Mutating a minibinder against a bacterial monooxygenase

The target was an antibiotic biosynthesis monooxygenase from Microbacterium sp. JB110. Its binding site lay mainly along a helix near the C-terminus and the proline-containing loop that follows it.

Target sequence: MLAITTRRPSSLAGCATRRDAAMADHGTAGVLTAVVTMTVKPDREEDYLAFVTGVMETVHREEPDVLLYVMHRHPQLPHTFVWVERYASRAALEAHSGSVHMAAAFQELPQFLTAPPEILELEQSLPA

Starting minibinder, 65 residues: MKDKKEEERARELLKKLVKLDIRKNDVVEVEGYQFWFAPNGNVFVWDKEGNVYRFPLEEIEKALQ

Structure prediction before any mutation:
């Protein structure tokens, strides 16, 4: 049996992450976009919309480093919604997904969906 | 309505996925079941009828001891 000694360099990892952000010297490096597609059960759409409205309001109120957090109805696919989310940094994304209010939201969200959310993460690489 | 038989099959599949793929994260669909490893530590599984089951990942990992 292998004896495993783990070190937790969370403060060092935090420093390295902070150094990476501090070394971003060309515009919007570090900004992340998530495009999340959710397909909703037809008979649960009204409840879904009410639920996610509350989630969106909480994110807007509580998370200043979430730069954009908005939902759109898909123009062709029925009962399909597309979220466009922008985060100031990887740390902002991680704080969002690890927050107490998002943990609660993740718990309740699947009941409305026909399938897992489809998530596309994008890193902005050129200035606007 | 949830089906206990479908829930048990989903759990068995999830155990296999975790055991085989403890070093891989890419399996999303098996036998018509769709798996989501959510950031809150739960795995949610959709069956072919759209029913959803929830399994705390830590409970699955303990069952594989």
């Amino acid at each position: 049996m292998l004896a495993i000694t783990t070190r937790r360099p969370s403060s060092l990892a935090g420093c390295a992450t902070r150094r990476d952000a501090a070394m971003a010297d060309h515009g919007t490096a570090g900004v992340l976009t998530a495009v999340v597609t959710m397909t909703v059960k037809p008979d649960r759409e009204e409840d879904y919309l009410a639920f996610v409205t509350g989630v969106m309001e909480t994110v807007h109120r509580e998370e200043p480093d979430v730069l954009l957090y908005v939902m759109h109805r898909h123009p062709q696919l029925p009962h399909t919604f597309v979220w466009v989310e922008r985060y100031a940094s990887r740390a902002a994304l991680e704080a969002h997904s690890g927050s107490v209010h998002m943990a609660a939201a993740f718990q309740e969200l699947p009941q409305f969906l026909t399938a897992p959310p489809e998530i596309l993460e994008l890193e902005q690489s050129l200035p606007a | 309505m949830k089906d206990k038989k479908e829930e048990e099959r989903a759990r068995e599949l999830l155990k296999k996925l975790v055991k085989l793929d403890i070093r891989k994260n890419d399996v999303v669909e098996v036998e018509g079941y769709q798996f989501w490893f959510a950031p809150n530590g739960n795995v949610f599984v959709w069956d072919k009828e759209g029913n959803v089951y929830r399994f705390p990942l830590e409970e699955i990992e303990k069952a594989l001891q």

The binder presented a beta sheet to this site. Its W36 rested against target F106, P110, P116 and P117, while its W46 covered target P110 and L113 through P116. Around them, binder F44, V52, Q34 and P39 added packing, and binder N40, N42 and G50 made hydrogen bonds to the target. All structures and effects on binding described here were computed, so they are presumably sensible estimates but are not measurements. Each mutation was made in, and compared with, the best design so far, called the parent sequence.

Trial 1, F44Y, was predicted to leave binding about unchanged. Binder F44, on the third strand, had packed against target F106, Q107 and P110. Tyrosine kept the P110 contact and hydrogen-bonded to the backbone of F106, so a new polar contact may have offset the lost packing. Binder N25 also reached target R8. The mutation was not kept.

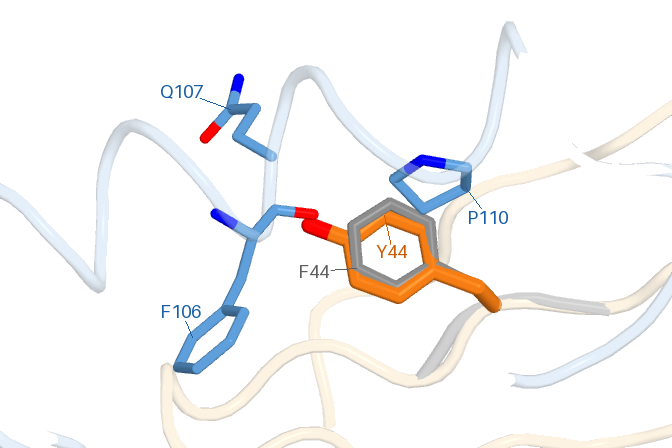
F44Y beside target F106, Q107 and P110, with the old side chain gray, the new one orange and target residues blue. Throughout, dashed lines are the polar contacts of just the one model drawn; some don't hold up in repeat predictions, and the text doesn't count them.

In trial 2, the W46M variant was predicted to bind far more weakly. On the third strand, tryptophan had spread across target P110, L113, T114, A115 and P116 and hydrogen-bonded to the L113 backbone. With methionine, the binder could not be placed reliably. Methionine has neither the broad ring nor the ring NH, and either loss could have mattered. W46 stayed.

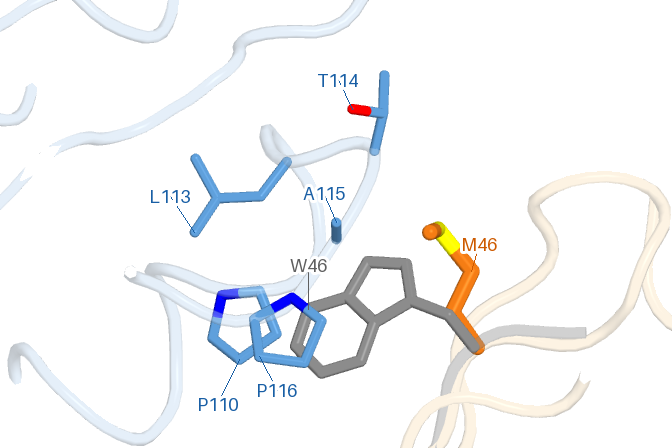
W46M overlaid on the earlier pose, with target P110 and L113 through P116.

Trial 3 introduced G50A, which was predicted to be helpful. The glycine, on the fourth strand, had made a backbone hydrogen bond to target K41. Alanine preserved it and added packing against target T114, as the binder shifted on the target. The methyl group plausibly filled a small gap, and it may also have stiffened the strand. This variant became the parent sequence.

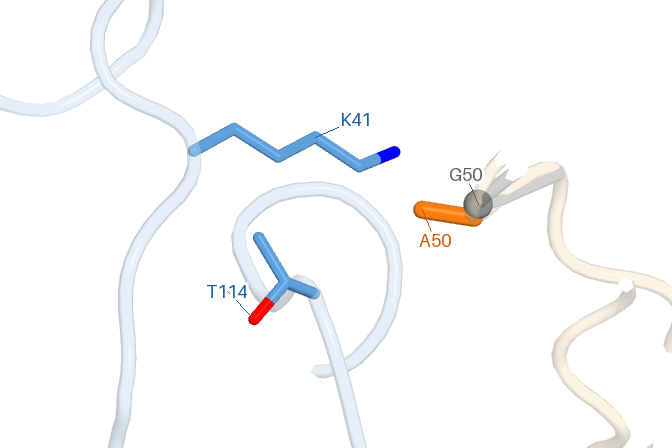
G50A with target K41 and T114.

In trial 4, W36M was far inferior by the score and was discarded. The second-strand tryptophan had spanned target F106, P110, P116 and P117, whereas methionine reached only P116. The binder moved, and its N40 lost its packing against target F106. Binder V27 and E29 gained backbone hydrogen bonds to target R7 and T5, respectively, but these apparently could not replace a ring that bridged helix and loop.

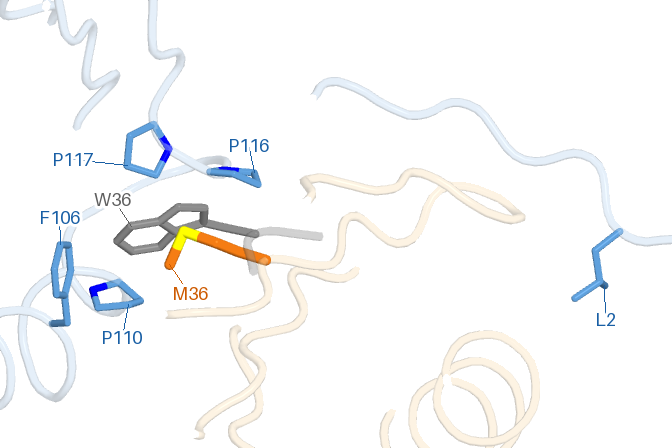
W36M with target L2, F106, P110, P116 and P117.

Trial 5, Q34E, was neutral by the score. Both side chains at this second-strand position lay against target P116, although the pose changed. Glutamate has nearly the shape of glutamine, which suggests that this contact depended little on charge. The parent sequence kept Q34.

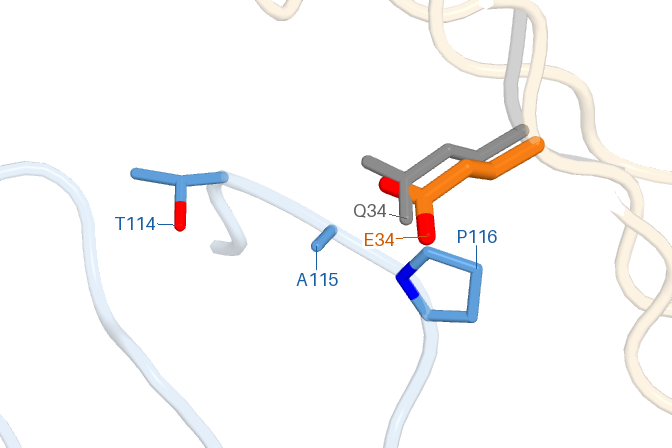
Q34E near target T114, A115 and P116.

K15L, in trial 6, was predicted to be harmless but no improvement. Neither residue at this position in the binder's first helix made lasting contact with the target. The binder settled differently and its V30 met target L2, with no evident benefit, and the mutation was left behind.

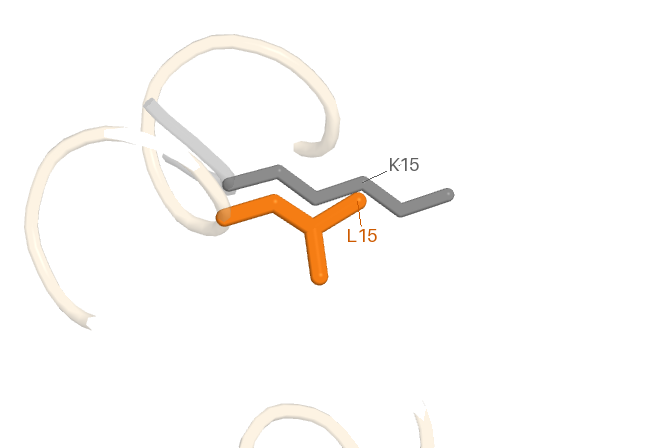
K15L, with no target residue near enough to show.

Trial 7 repeated F44Y, now alongside G50A, and predicted binding again stayed level. In this parent sequence, phenylalanine packed against target Q107 and P110. Tyrosine, in a shifted pose, held on to P110 and hydrogen-bonded to both Q107 and the F106 backbone. A hydroxyl must give up water to form such bonds, which may be why they brought no net gain. F44 was retained.

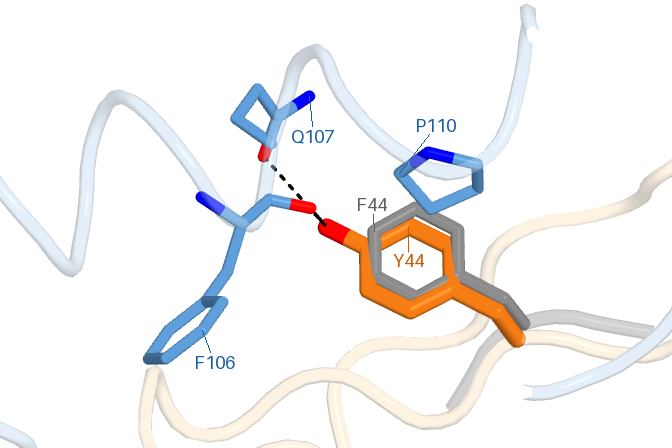
F44Y with target F106, Q107 and P110.

With K24V, trial 8 gave a design predicted to bind more tightly. Neither lysine nor valine at this loop position touched the target consistently, but the pose adjusted and the neighbouring binder residue, N25, came to rest on target I119. The effect was therefore probably indirect. Valine favors an extended backbone and may have steadied the start of the first strand. The parent sequence now carried G50A and K24V.

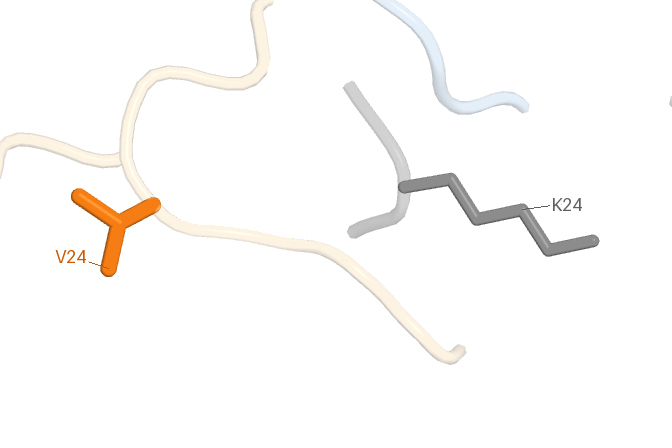
K24V, with no target residue close enough to draw.

Trial 9, V28S, was predicted to be harmful. This first-strand position had no stable target contact before or after, yet the binder moved, separating its N25 from target I119 and its V27 from target P116. Serine is smaller, more polar and less suited to a strand than valine, so it may have loosened the support for those neighbours. The mutation was dropped.

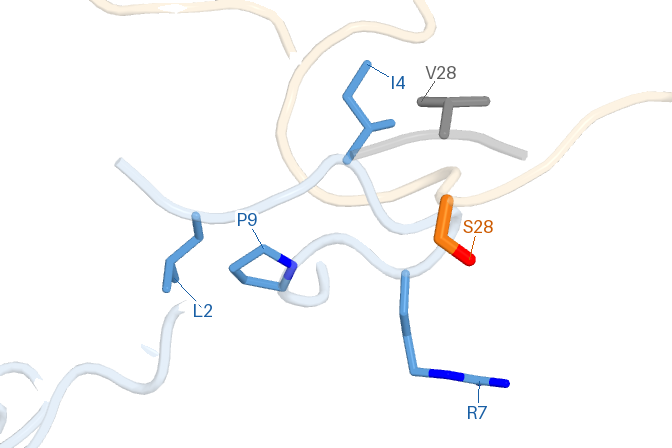
V28S with target L2, I4, R7 and P9.

In trial 10, E29R made no clear difference to predicted binding. The glutamate, on the first strand, had only grazed target A3. Arginine formed a salt bridge with target E118 in an altered pose. Charge pairs at the edge of an interface often contribute little because water competes for them, and that may have applied here. E29 remained.

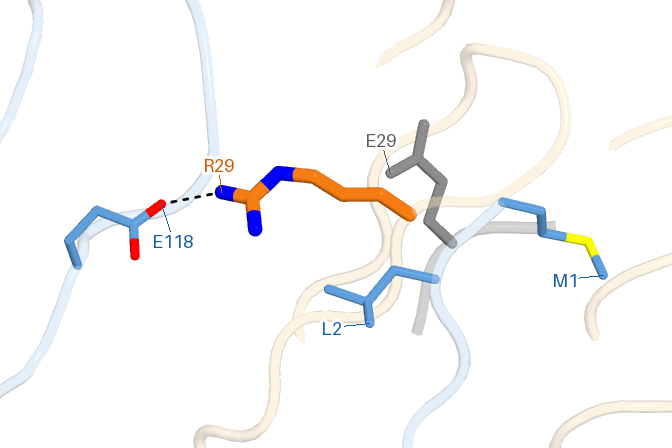
E29R with target M1, L2 and E118.

Trial 11 tested D3S, which was about level with the parent sequence by the score and was not adopted. Neither aspartate nor serine in the binder's N-terminal loop engaged the target steadily, consistent with the lack of effect.

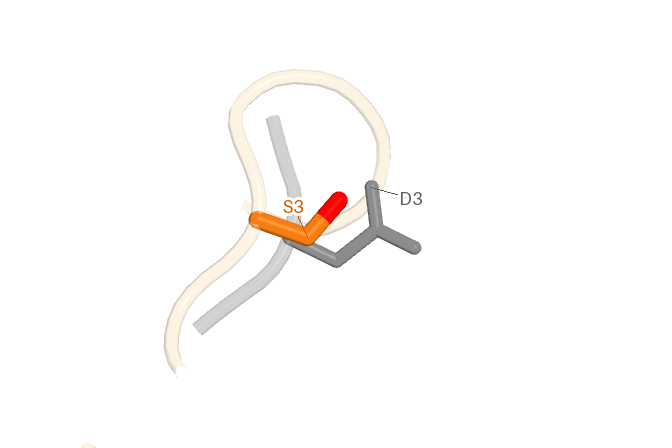
D3S, with no target residue within drawing range.

N42Q, in trial 12, was predicted to be neutral. Binder N42, on the third strand, had hydrogen-bonded to target Q107, while the longer glutamine only brushed it. That bond thus seemed to contribute little. The parent sequence was unchanged.

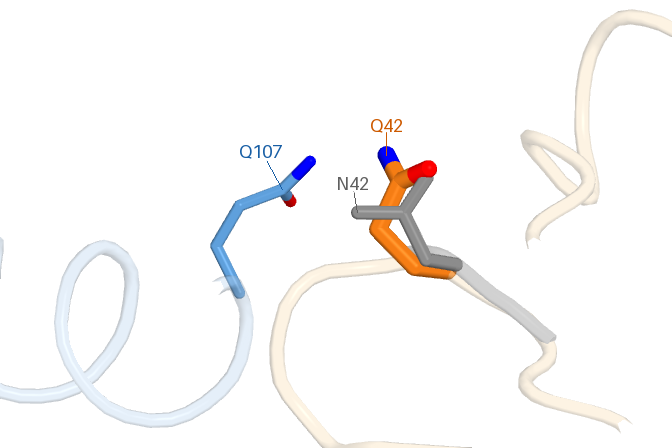
N42Q beside target Q107.

In trial 13, the L20N variant was predicted to bind about as tightly as the parent sequence. This binder loop position made no persistent target contact with either side chain, and its hydrophobic character appeared dispensable. The mutation was not carried forward.

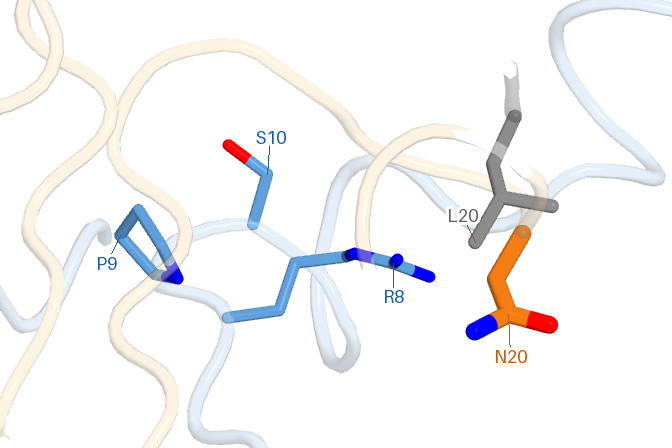
L20N near target R8, P9 and S10.

Trial 14, R23Q, was neither superior nor inferior by the score. Arginine in this binder loop had no regular partner on the target, whereas glutamine leaned on target R8. Removing a positive charge may have eased the approach to that arginine, but the contact brought no evident advantage, and R23 stayed.

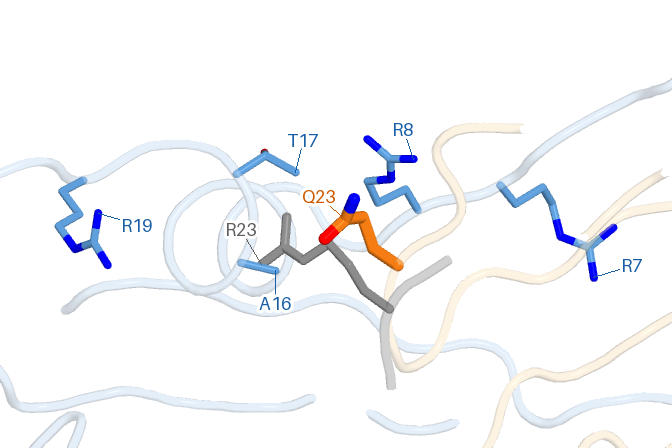
R23Q with target R7, R8, A16, T17 and R19.

In trial 15, L17E gave a design predicted to bind more weakly, and it was rejected. Neither residue at this position in the first helix had a settled contact with the target, so the contacts did not explain the result. One possibility is that leucine helped pack the binder's own core, where a charge would be costly.

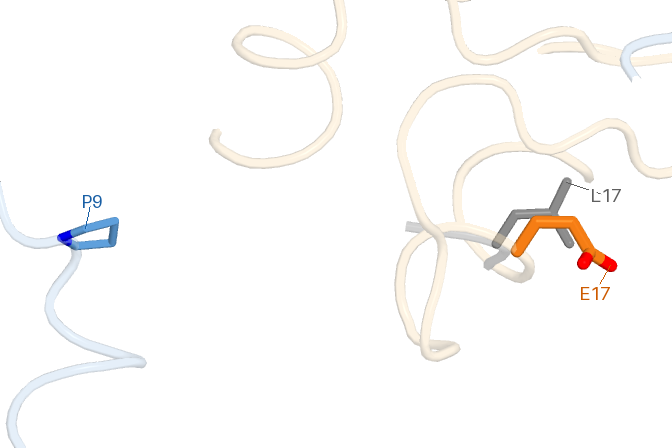
L17E near target P9.

D21S, in trial 16, was predicted to be very harmful. Neither aspartate nor serine in this loop held any steady contact with the target, but binder N25 came away from target I119. Aspartate often fixes a loop's shape by hydrogen bonding to nearby backbone, and it may have positioned the first strand in that way. The contact change alone hardly explained so large an effect. D21 was kept.

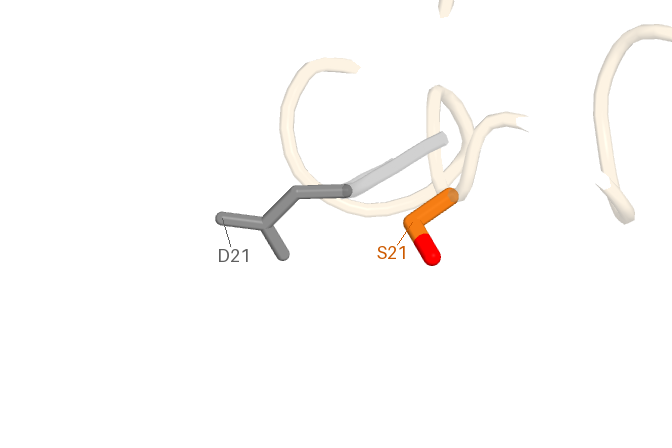
D21S, with no target residue close enough to appear.

Trial 17, R23K, left predicted binding essentially where it was. Lysine preserved the positive charge in this binder loop and made only glancing contact with target R8, where arginine had made nothing lasting. This conservative mutation was not taken up.

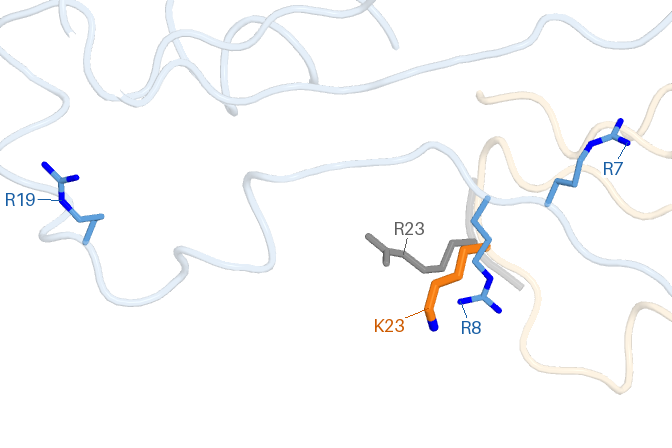
R23K with target R7, R8 and R19.

In trial 18, N42H was predicted to be harmless, though without benefit, and was not kept. Histidine gave up the asparagine's hydrogen bond to target Q107 and scarcely reached that residue, while binder R54 gained packing against it. Together with N42Q, this suggested that the hydrogen bond was not essential.

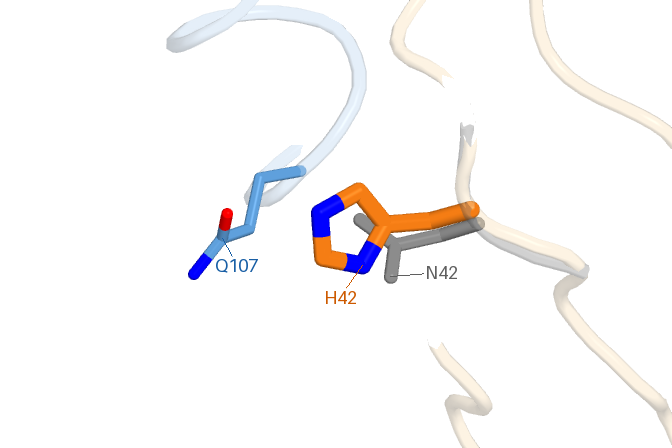
N42H beside target Q107.

The best design overall combined G50A and K24V. It was far superior to the starting design by the score, and its interface was predicted with confidence.

Final sequence: MKDKKEEERARELLKKLVKLDIRVNDVVEVEGYQFWFAPNGNVFVWDKEANVYRFPLEEIEKALQ

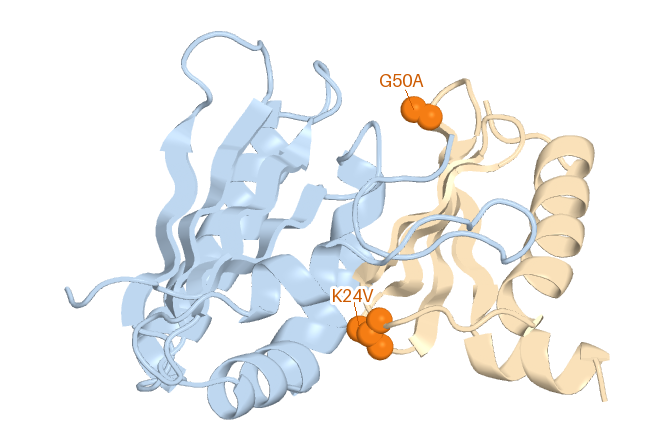
The final complex, with the target pale blue, the binder pale orange and the side chains from K24V and G50A as orange spheres.

For this target, the predictions favored broad aromatic side chains laid over the nonpolar surface of target F106, P110, P116 and P117. Binder W36 and W46 appeared to carry the interface, and methionine was a poor substitute at either position. Binder position 44 accepted phenylalanine or tyrosine. At binder position 50, alanine was preferred to glycine, touching target T114 while keeping the backbone hydrogen bond to target K41. The polar substitutions tried at binder positions 23, 29, 34 and 42 changed little, and an added hydrogen bond or salt bridge was no guarantee of tighter predicted binding.

The predictions also favored certain binder residues with no steady target contact, presumably because they supported the binding surface: valine at 24 and 28, leucine at 17 and aspartate at 21. They argued against shrinking either tryptophan, putting a negative charge at 17, or placing serine at 21 or 28.